# Side-chain preferences of a minibinder against a Ralstonia DUF433 protein

The target is a DUF433 domain-containing protein from Ralstonia, or possibly one domain of it. Its site combines a strand near the C-terminus with neighbouring helices and loops.

Target sequence: MLTVGKAVSAAEVAFMANLSDKEINRMVDEDVLPSALVVRDHGRRFAPLAAPFATFYFRSSEELTRAARVRVIATLTERLLDRPDRDAFLFLRSRVTKAKFDWSVSYSDVTVFLATYVREAAERAARVDQAARHIVEDPEILGGTPCFKGTRVPIANVLAALDAGMSVVELQASYPFLTQALLNDATVYAKARPRVGRPRRIAETLPGAQLVRSKVVRPARENA

Starting design: MKKKKKKVIYVRYKLYKLKDGSYYNYFKVRFYDDDDDEKIWYVNEYTDEPLESIEIGGQRFKLN

Folding the sequences together gives this model.
Amino acid sequence: MLTVGKAVSAAEVAFMANLSDKEINRMVDEDVLPSALVVRDHGRRFAPLAAPFATFYFRSSEELTRAARVRVIATLTERLLDRPDRDAFLFLRSRVTKAKFDWSVSYSDVTVFLATYVREAAERAARVDQAARHIVEDPEILGGTPCFKGTRVPIANVLAALDAGMSVVELQASYPFLTQALLNDATVYAKARPRVGRPRRIAETLPGAQLVRSKVVRPARENA
Amino acid sequence: MKKKKKKVIYVRYKLYKLKDGSYYNYFKVRFYDDDDDEKIWYVNEYTDEPLESIEIGGQRFKLN
Repeated sequence: MLTVGKAVSAAEVAFMANLSDKEINRMVDEDVLPSALVVRDHGRRFAPLAAPFATFYFRSSEELTRAARVRVIATLTERLLDRPDRDAFLFLRSRVTKAKFDWSVSYSDVTVFLATYVREAAERAARVDQAARHIVEDPEILGGTPCFKGTRVPIANVLAALDAGMSVVELQASYPFLTQALLNDATVYAKARPRVGRPRRIAETLPGAQLVRSKVVRPARENA
Repeated sequence: MKKKKKKVIYVRYKLYKLKDGSYYNYFKVRFYDDDDDEKIWYVNEYTDEPLESIEIGGQRFKLN
């Protein structure tokens, strides 16, 4: 049984699987995952193991029927659930690639091997964990907006500046703590754990704040 | 795959004074993306003094 505290969003599954959000949404709509890998809570959440199964599902679609792919996923899920160490598999913990476990399924005259998908997903899961060590969602800081640890600087601000063409060196003038490693962490974090929906309103985030200036600023004409 | 600079249409700026005397700077940035579609992006920053300017997309905007 999957606990809510370890389940991840569809976006995090998409990142670990190296698939698009659209592909994950389609897999969810097709209901191909065993119930043991899905938790319904505040929306649909997943065991991290859903990620390598999703990659397998889409990358093998030209070779295997839907029914065959669903059967492979179900077979491997049933195989792991009787193990005392099943949580390492469900949550793609680093030791999952070292465990003695048969990631193969024989189906008619075909043998399917998922070990590579699992290793790749576990590596990407570790990247998310690494990123999460340096980015904090504190309810008392901008309503839980993801910020670089130890600062009040939202990762979204820095990523938008990069997307707009600012260099790392230029950013470091305003944010001396930034490194390329932190920017990589912010990129991974934003992909795996996007802030969905409209940003929180100021009144919800900062009760008692007083508006002291409001203006619209337009681009100046270059050398005009 | 080409990388294009975002073209800022305008920045809506709001400055809030907080109970501890610090400031909250709120920006709503309207811009054209790489496909010339209009998009909105929200930016915010805490400061000890009001910001004088902000740089977005290689352009500097005066806020005072």

All structures and binding effects described here are computed predictions, not experimental findings.

The binder has 64 residues, and every higher number cited belongs to the target. Initially, its first strand pairs with target Q210 to V217 through backbone hydrogen bonds, while its third strand rests against target L142, R152 and N157. Each variant is built on, and compared with, the best design so far, called the template.

## The third strand and the strand pairing

The V11L-containing variant with the mutations V11->L + E45->L + Y46->F + E55->T is predicted to bind about as strongly as the template. L11 keeps the backbone bond to target V217, L45 settles against Y175, and T55 grazes M166. F46 trades the tyrosine's contacts with target L142 and R152 for a backbone bond to Y175. Gains and losses may cancel, and the template stays.

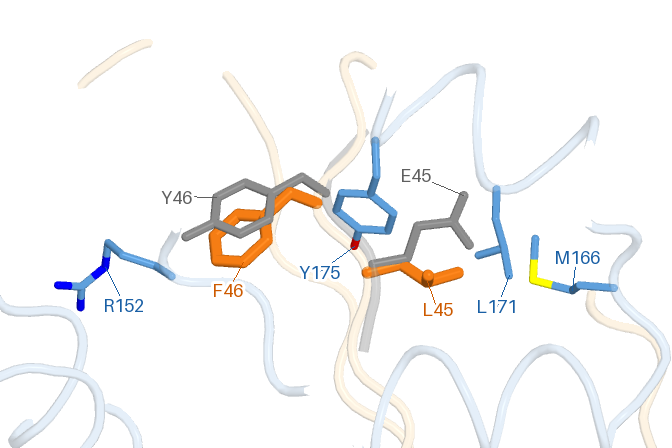
Y46->F and E45->L near target R152 and Y175, with the old binder laid onto the new pose; old side chains are gray, new ones orange and target residues blue. Here and below, any dashes link polar atoms that lie close in one sampled model; the text goes by what most predictions agree on, which may be fewer bonds.

Grafting K4->I + Y46->F + E55->T + G57->L onto the template improves its predicted grip. F46 loses the hydrogen bond to target R152 but lies against L142, R152 and now L206. In a loop, L57 reaches target M166 where glycine made no steady contact, and binder K6 gains a salt bridge to E170. Positions 4 and 55 make no lasting contact. Added nonpolar packing plausibly helps, though no mutation is isolated. All four enter the template.

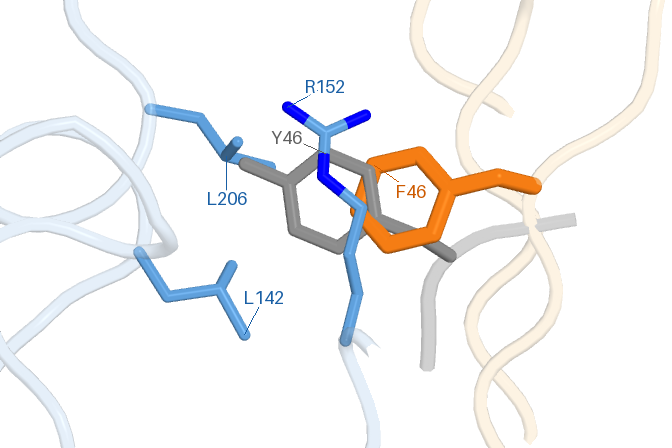
Y46->F beside target L142, R152 and L206.

With K14->S + F31->A + G58->A + K62->E, predicted binding suffers severely. In the template, K14 leans on target L211 and F31 on M166, while positions 58 and 62 make little or no contact. Shortening two packing side chains may remove support, but the variant cannot be placed reliably, so the cause is uncertain.

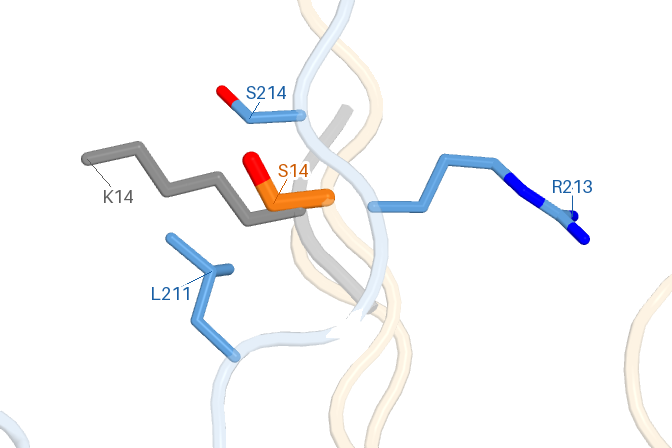
K14->S near target L211, R213 and S214, with the variant laid onto the earlier pose.

Assessed alone, V11->L gives a variant expected to bind about as strongly as the template. Either residue supplies the backbone bond to target V217, which may explain the tolerance even though packing against V217 lapses. The mutation is not kept.

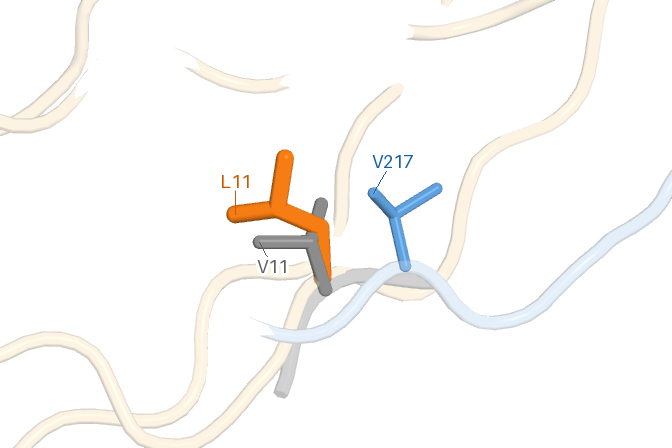
V11->L beside target V217.

Adding L15->S + Y24->R + D33->N + Y42->K loosens the template's modelled grip. L15 previously rested against target V212 and R213, and Y24 against L206, whereas D33 and Y42 only brushed the surface. Small, polar serine and charged arginine probably replace that packing poorly, although no dependable pose is available to show it.

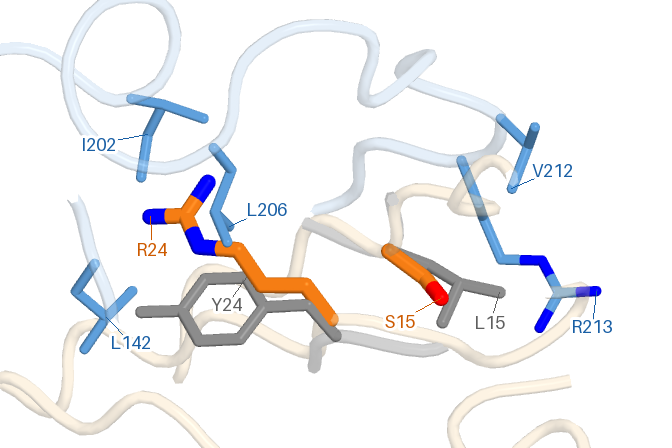
L15->S and Y24->R near target L142, L206, V212 and R213, with the variant laid onto the earlier pose.

For I4->T + K7->Q + L15->N + W41->Y, computed binding declines. N15 retains the backbone bonds to target V212 and R213 but loses leucine's packing on them. Y41 meets target A160, where tryptophan covered A161, M166, L171 and S174. T4 remains uninvolved and Q7 skims target E222. Either packing loss could matter, and the whole binder also shifts.

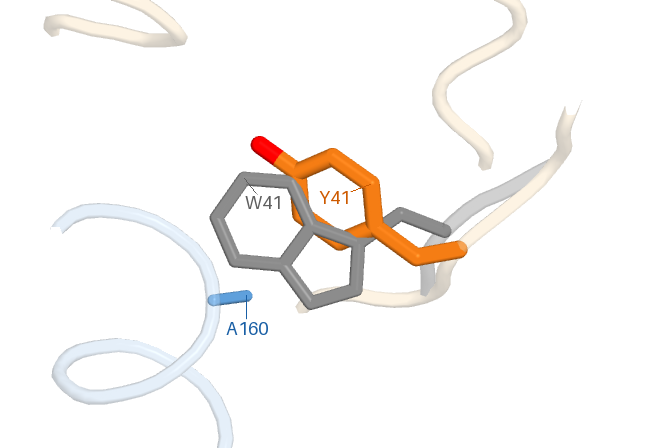
W41->Y near target A160, with the old binder laid onto the new pose.

The L15->W + L51->E + G58->T + L63->A variant is predicted to bind far less strongly than the template. L15, L51 and L63 all sat by target R213, while G58 had no steady partner. Bulky tryptophan might crowd the paired strands, but without a credible pose this remains conjecture.

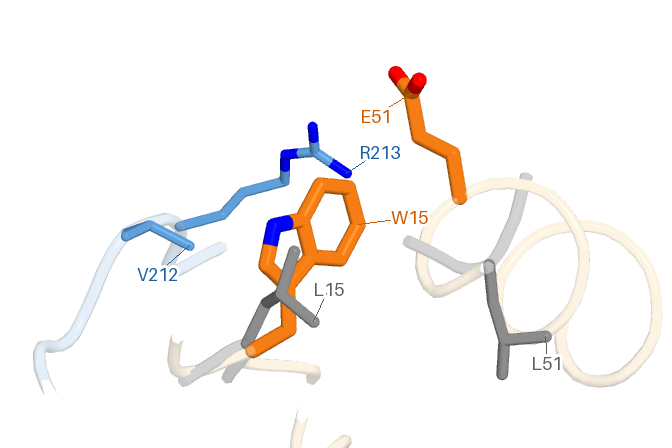
L15->W and L51->E near target V212 and R213, with the variant laid onto the earlier pose.

## The helical face and the interface edges

Grafting Y42->E onto the template leaves its predicted grip essentially unchanged. Tyrosine only grazes target N157 and Y175, and glutamate likewise grazes N157, suggesting that this third-strand side chain contributes little. The template is retained.

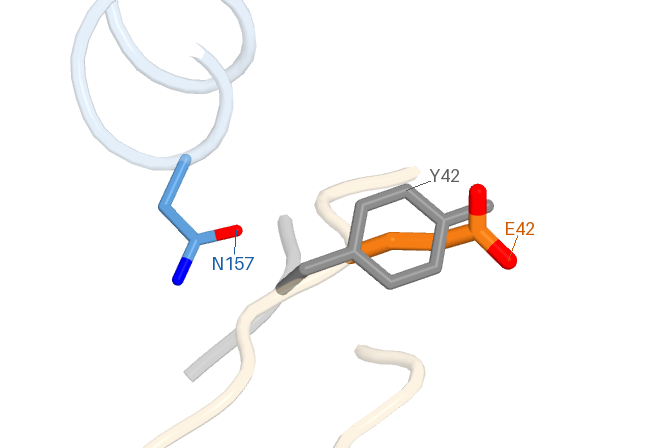
Y42->E beside target N157.

With K62->D, modelled binding is largely unaffected. Both side chains make only glancing contact with target K215 and V217, which may be why charge reversal is tolerated in the fifth strand. Nearby, binder R60 gains a backbone bond to target A220 without evident benefit, and K62 stays.

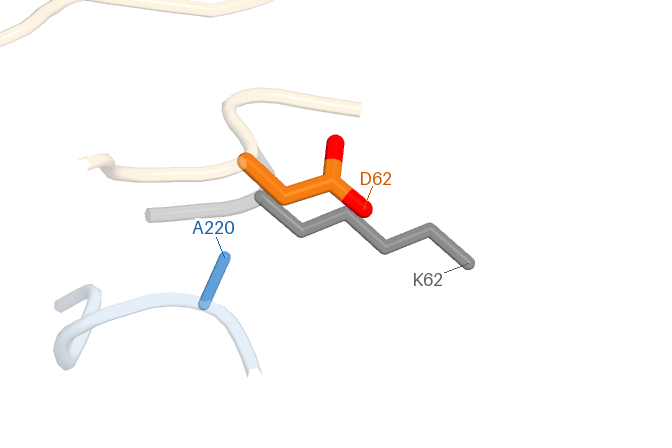
K62->D near target A220.

The V11->L + Y42->E + V43->M variant is expected to bind more strongly than the template. Positions 11 and 42 keep their contacts, while the longer M43 brushes target N157 and S174 as well as Y175. The first two mutations were neutral singly, which points to methionine or to the combination, but such faint contacts do not explain the gain. All three are carried forward.

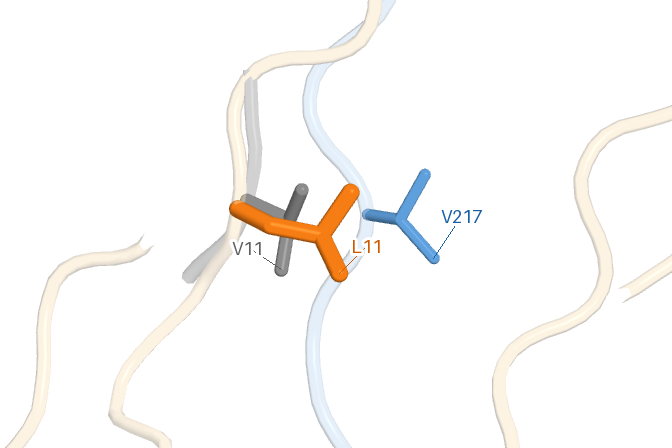
V11->L next to target V217.

Introducing W41->F greatly tightens the template's predicted grip. Tryptophan spread across target A161, M166, L171, S174 and Y175. Phenylalanine rests on A161 and M166, and binder M43 now packs against target Y175. The smaller, wholly nonpolar ring may fit the alanine and methionine surface better and let its neighbour settle. This single mutation accounts for the gain despite its narrower footprint, and it joins the template.

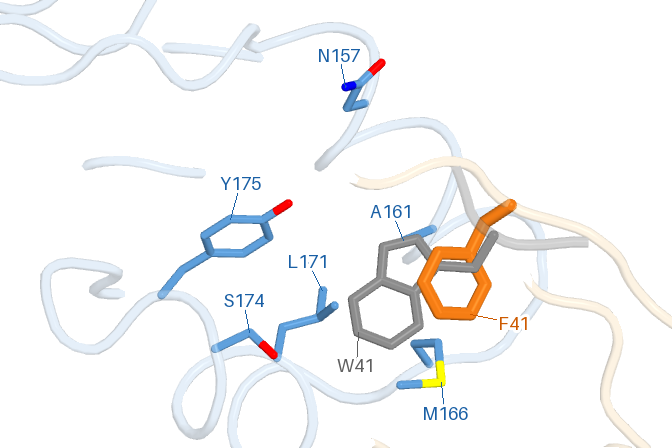
W41->F among target N157, A161, M166, L171, S174 and Y175.

## The loops and the flanking strands

For V8->I + F46->Q + L63->I, computed binding suffers greatly. Q46 stays against target L142 and R152 and hydrogen-bonds to the L142 backbone, but loses L206. I63 moves its backbone bond from target R213 to K215, and position 8 still skims P219. A polar amide may be a poor substitute for a ring between leucines, though binder Y10, Y13 and F31 also lose contacts.

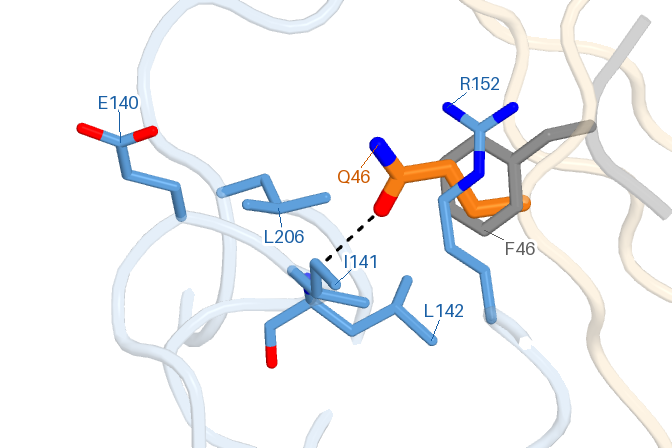
F46->Q near target E140, I141, L142, R152 and L206.

The E45->I + P50->K + K62->D variant is predicted to bind less strongly than the template. I45 gains packing on target S174 and Y175, and D62 remains peripheral. However, K50 puts a positive charge near target R213, which proline merely brushed. Repulsion is a plausible cost, as is the loss of other packing, including binder F31 against target M166.

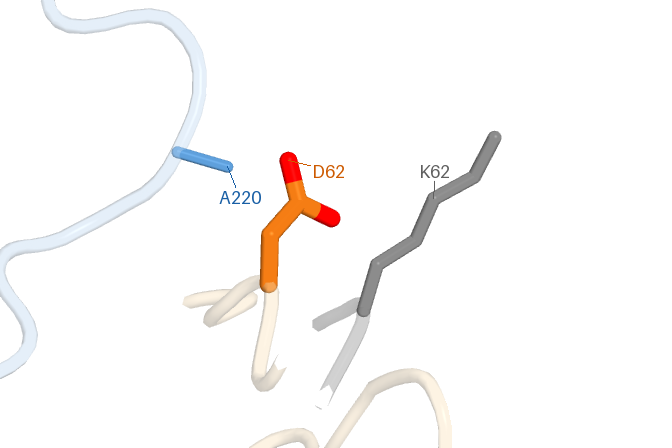
K62->D beside target A220.

Grafting K6->P + L11->V + R12->E + Y24->L onto the template sharply loosens its modelled grip. The pose shifts, and P6 lies against target P219, without lysine's salt bridge to E170 or its hydrogen bond to the G165 backbone. E12 largely withdraws from target V216, L24 exchanges L142 for I202, and V11 keeps its backbone bond. Losing the K6 and R12 contacts may contribute, but the effects cannot be separated.

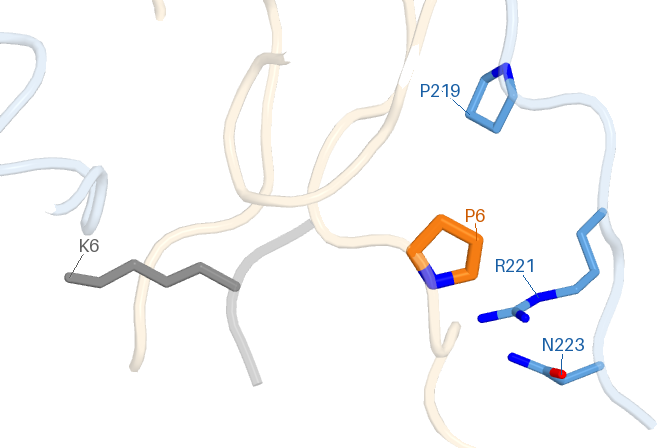
K6->P near target P219, R221 and N223, with the old binder laid onto the new pose.

With R30->H, predicted binding is about the same. Neither residue at this second-strand position steadily contacts the target. Elsewhere, binder F41 and M43 gain packing while the K6 salt bridge to target E170 disappears, suggesting that the bridge is not indispensable. The template keeps R30.

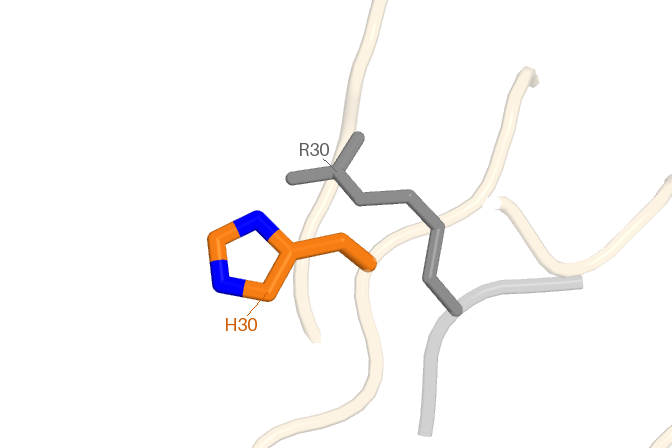
R30->H, with no target residue close enough to be drawn.

The Y24->R + F31->M + F41->D + L51->F variant is expected to bind far more weakly than the template. It replaces Y24 against target L142 and L206, F31 against A164 and M166, and F41 against A161 and M166; L51 only skimmed R213. No trustworthy pose emerges, but burying charged groups on these nonpolar surfaces would probably be costly.

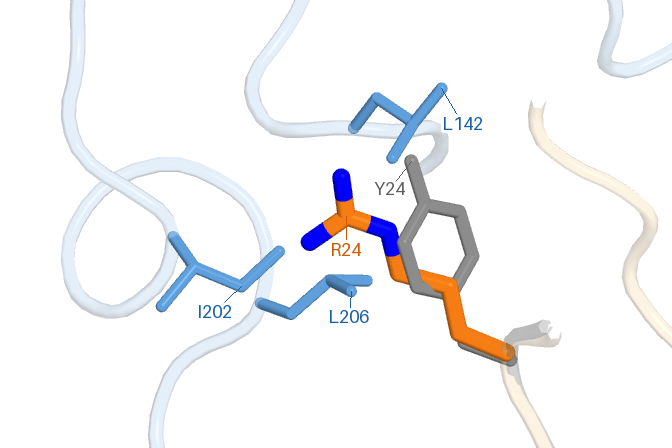
Y24->R near target L142, I202 and L206, with the variant laid onto the earlier pose.

Adding L11->I + R30->Y + M43->P greatly weakens the template's computed grip. Position 11 still bonds to target V217, position 30 remains uninvolved, and position 43 still touches Y175, so the contacts do not explain the loss. Proline lacks a backbone amide hydrogen and might disturb the third strand.

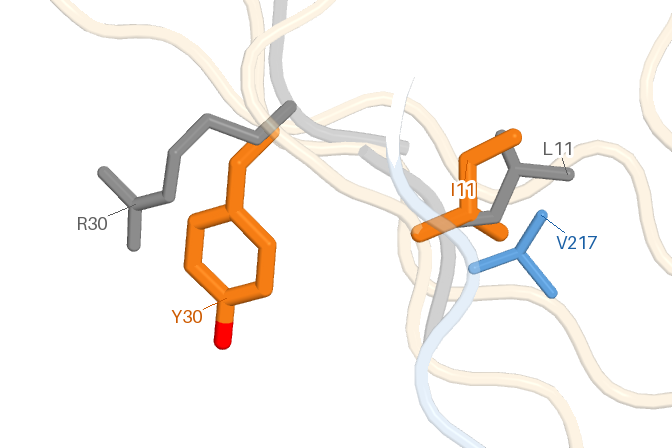
L11->I and R30->Y, shown with target V217.

For L11->F + R12->E + K17->W + E42->Y, predicted binding falls steeply. F11 and W17 preserve the backbone bonds to target V217 and Q210, and Y42 gains firmer contact with N157 and Y175. E12 again gives up arginine's packing on target V216. Both variants containing R12->E fare much worse, which casts suspicion on it without isolating it.

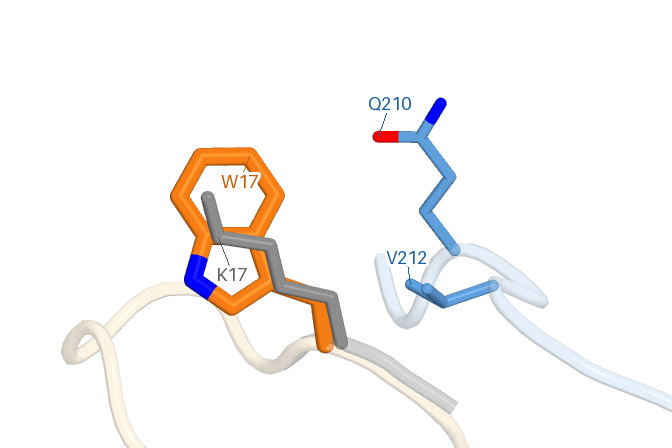
K17->W beside target Q210 and V212.

## The interface as a whole

The best design is the template established by W41->F, predicted to bind far more strongly than the starting design. It carries K4->I + V11->L + W41->F + Y42->E + V43->M + Y46->F + E55->T + G57->L.

Final design: MKKIKKKVIYLRYKLYKLKDGSYYNYFKVRFYDDDDDEKIFEMNEFTDEPLESITILGQRFKLN

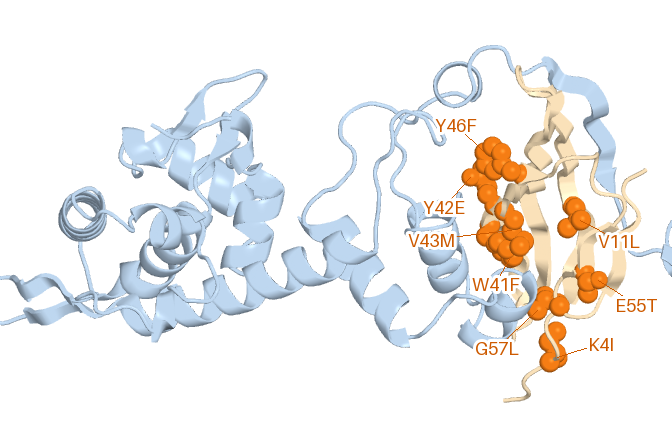
The whole final complex, with the target pale blue, the binder pale orange and side chains that differ from the start as orange spheres.

The predictions favor a binder whose first strand pairs with target Q210 to V217 through the backbones of positions 11, 13, 15 and 17. Side chains with ample nonpolar surface, including Y10, Y13, L15, Y16 and the long stems of R12 and K14, cover this pairing, and F61 packs against its far end. Position 11 accepts valine or leucine.

Beside the strand, the predictions favor hydrophobic coverage of two target patches. Binder F31, F41 and L57 gather around target A161, A164 and M166, flanked by M43 on Y175 and K6 near E170. Binder Y24 and F46 cover target L142 and L206. Phenylalanine in place of tryptophan at position 41 is the best-supported choice, while positions 30, 42 and 62 tolerate the single mutations tried.

The changes to avoid are less certain, because they come from combined mutations. Predicted binding is weaker in variants that put polar or charged residues at packing positions 15, 24, 41 or 46, shorten positions 14 and 31, or introduce tryptophan at 15, glutamate at 12, proline in the third strand or a positive charge beside target R213.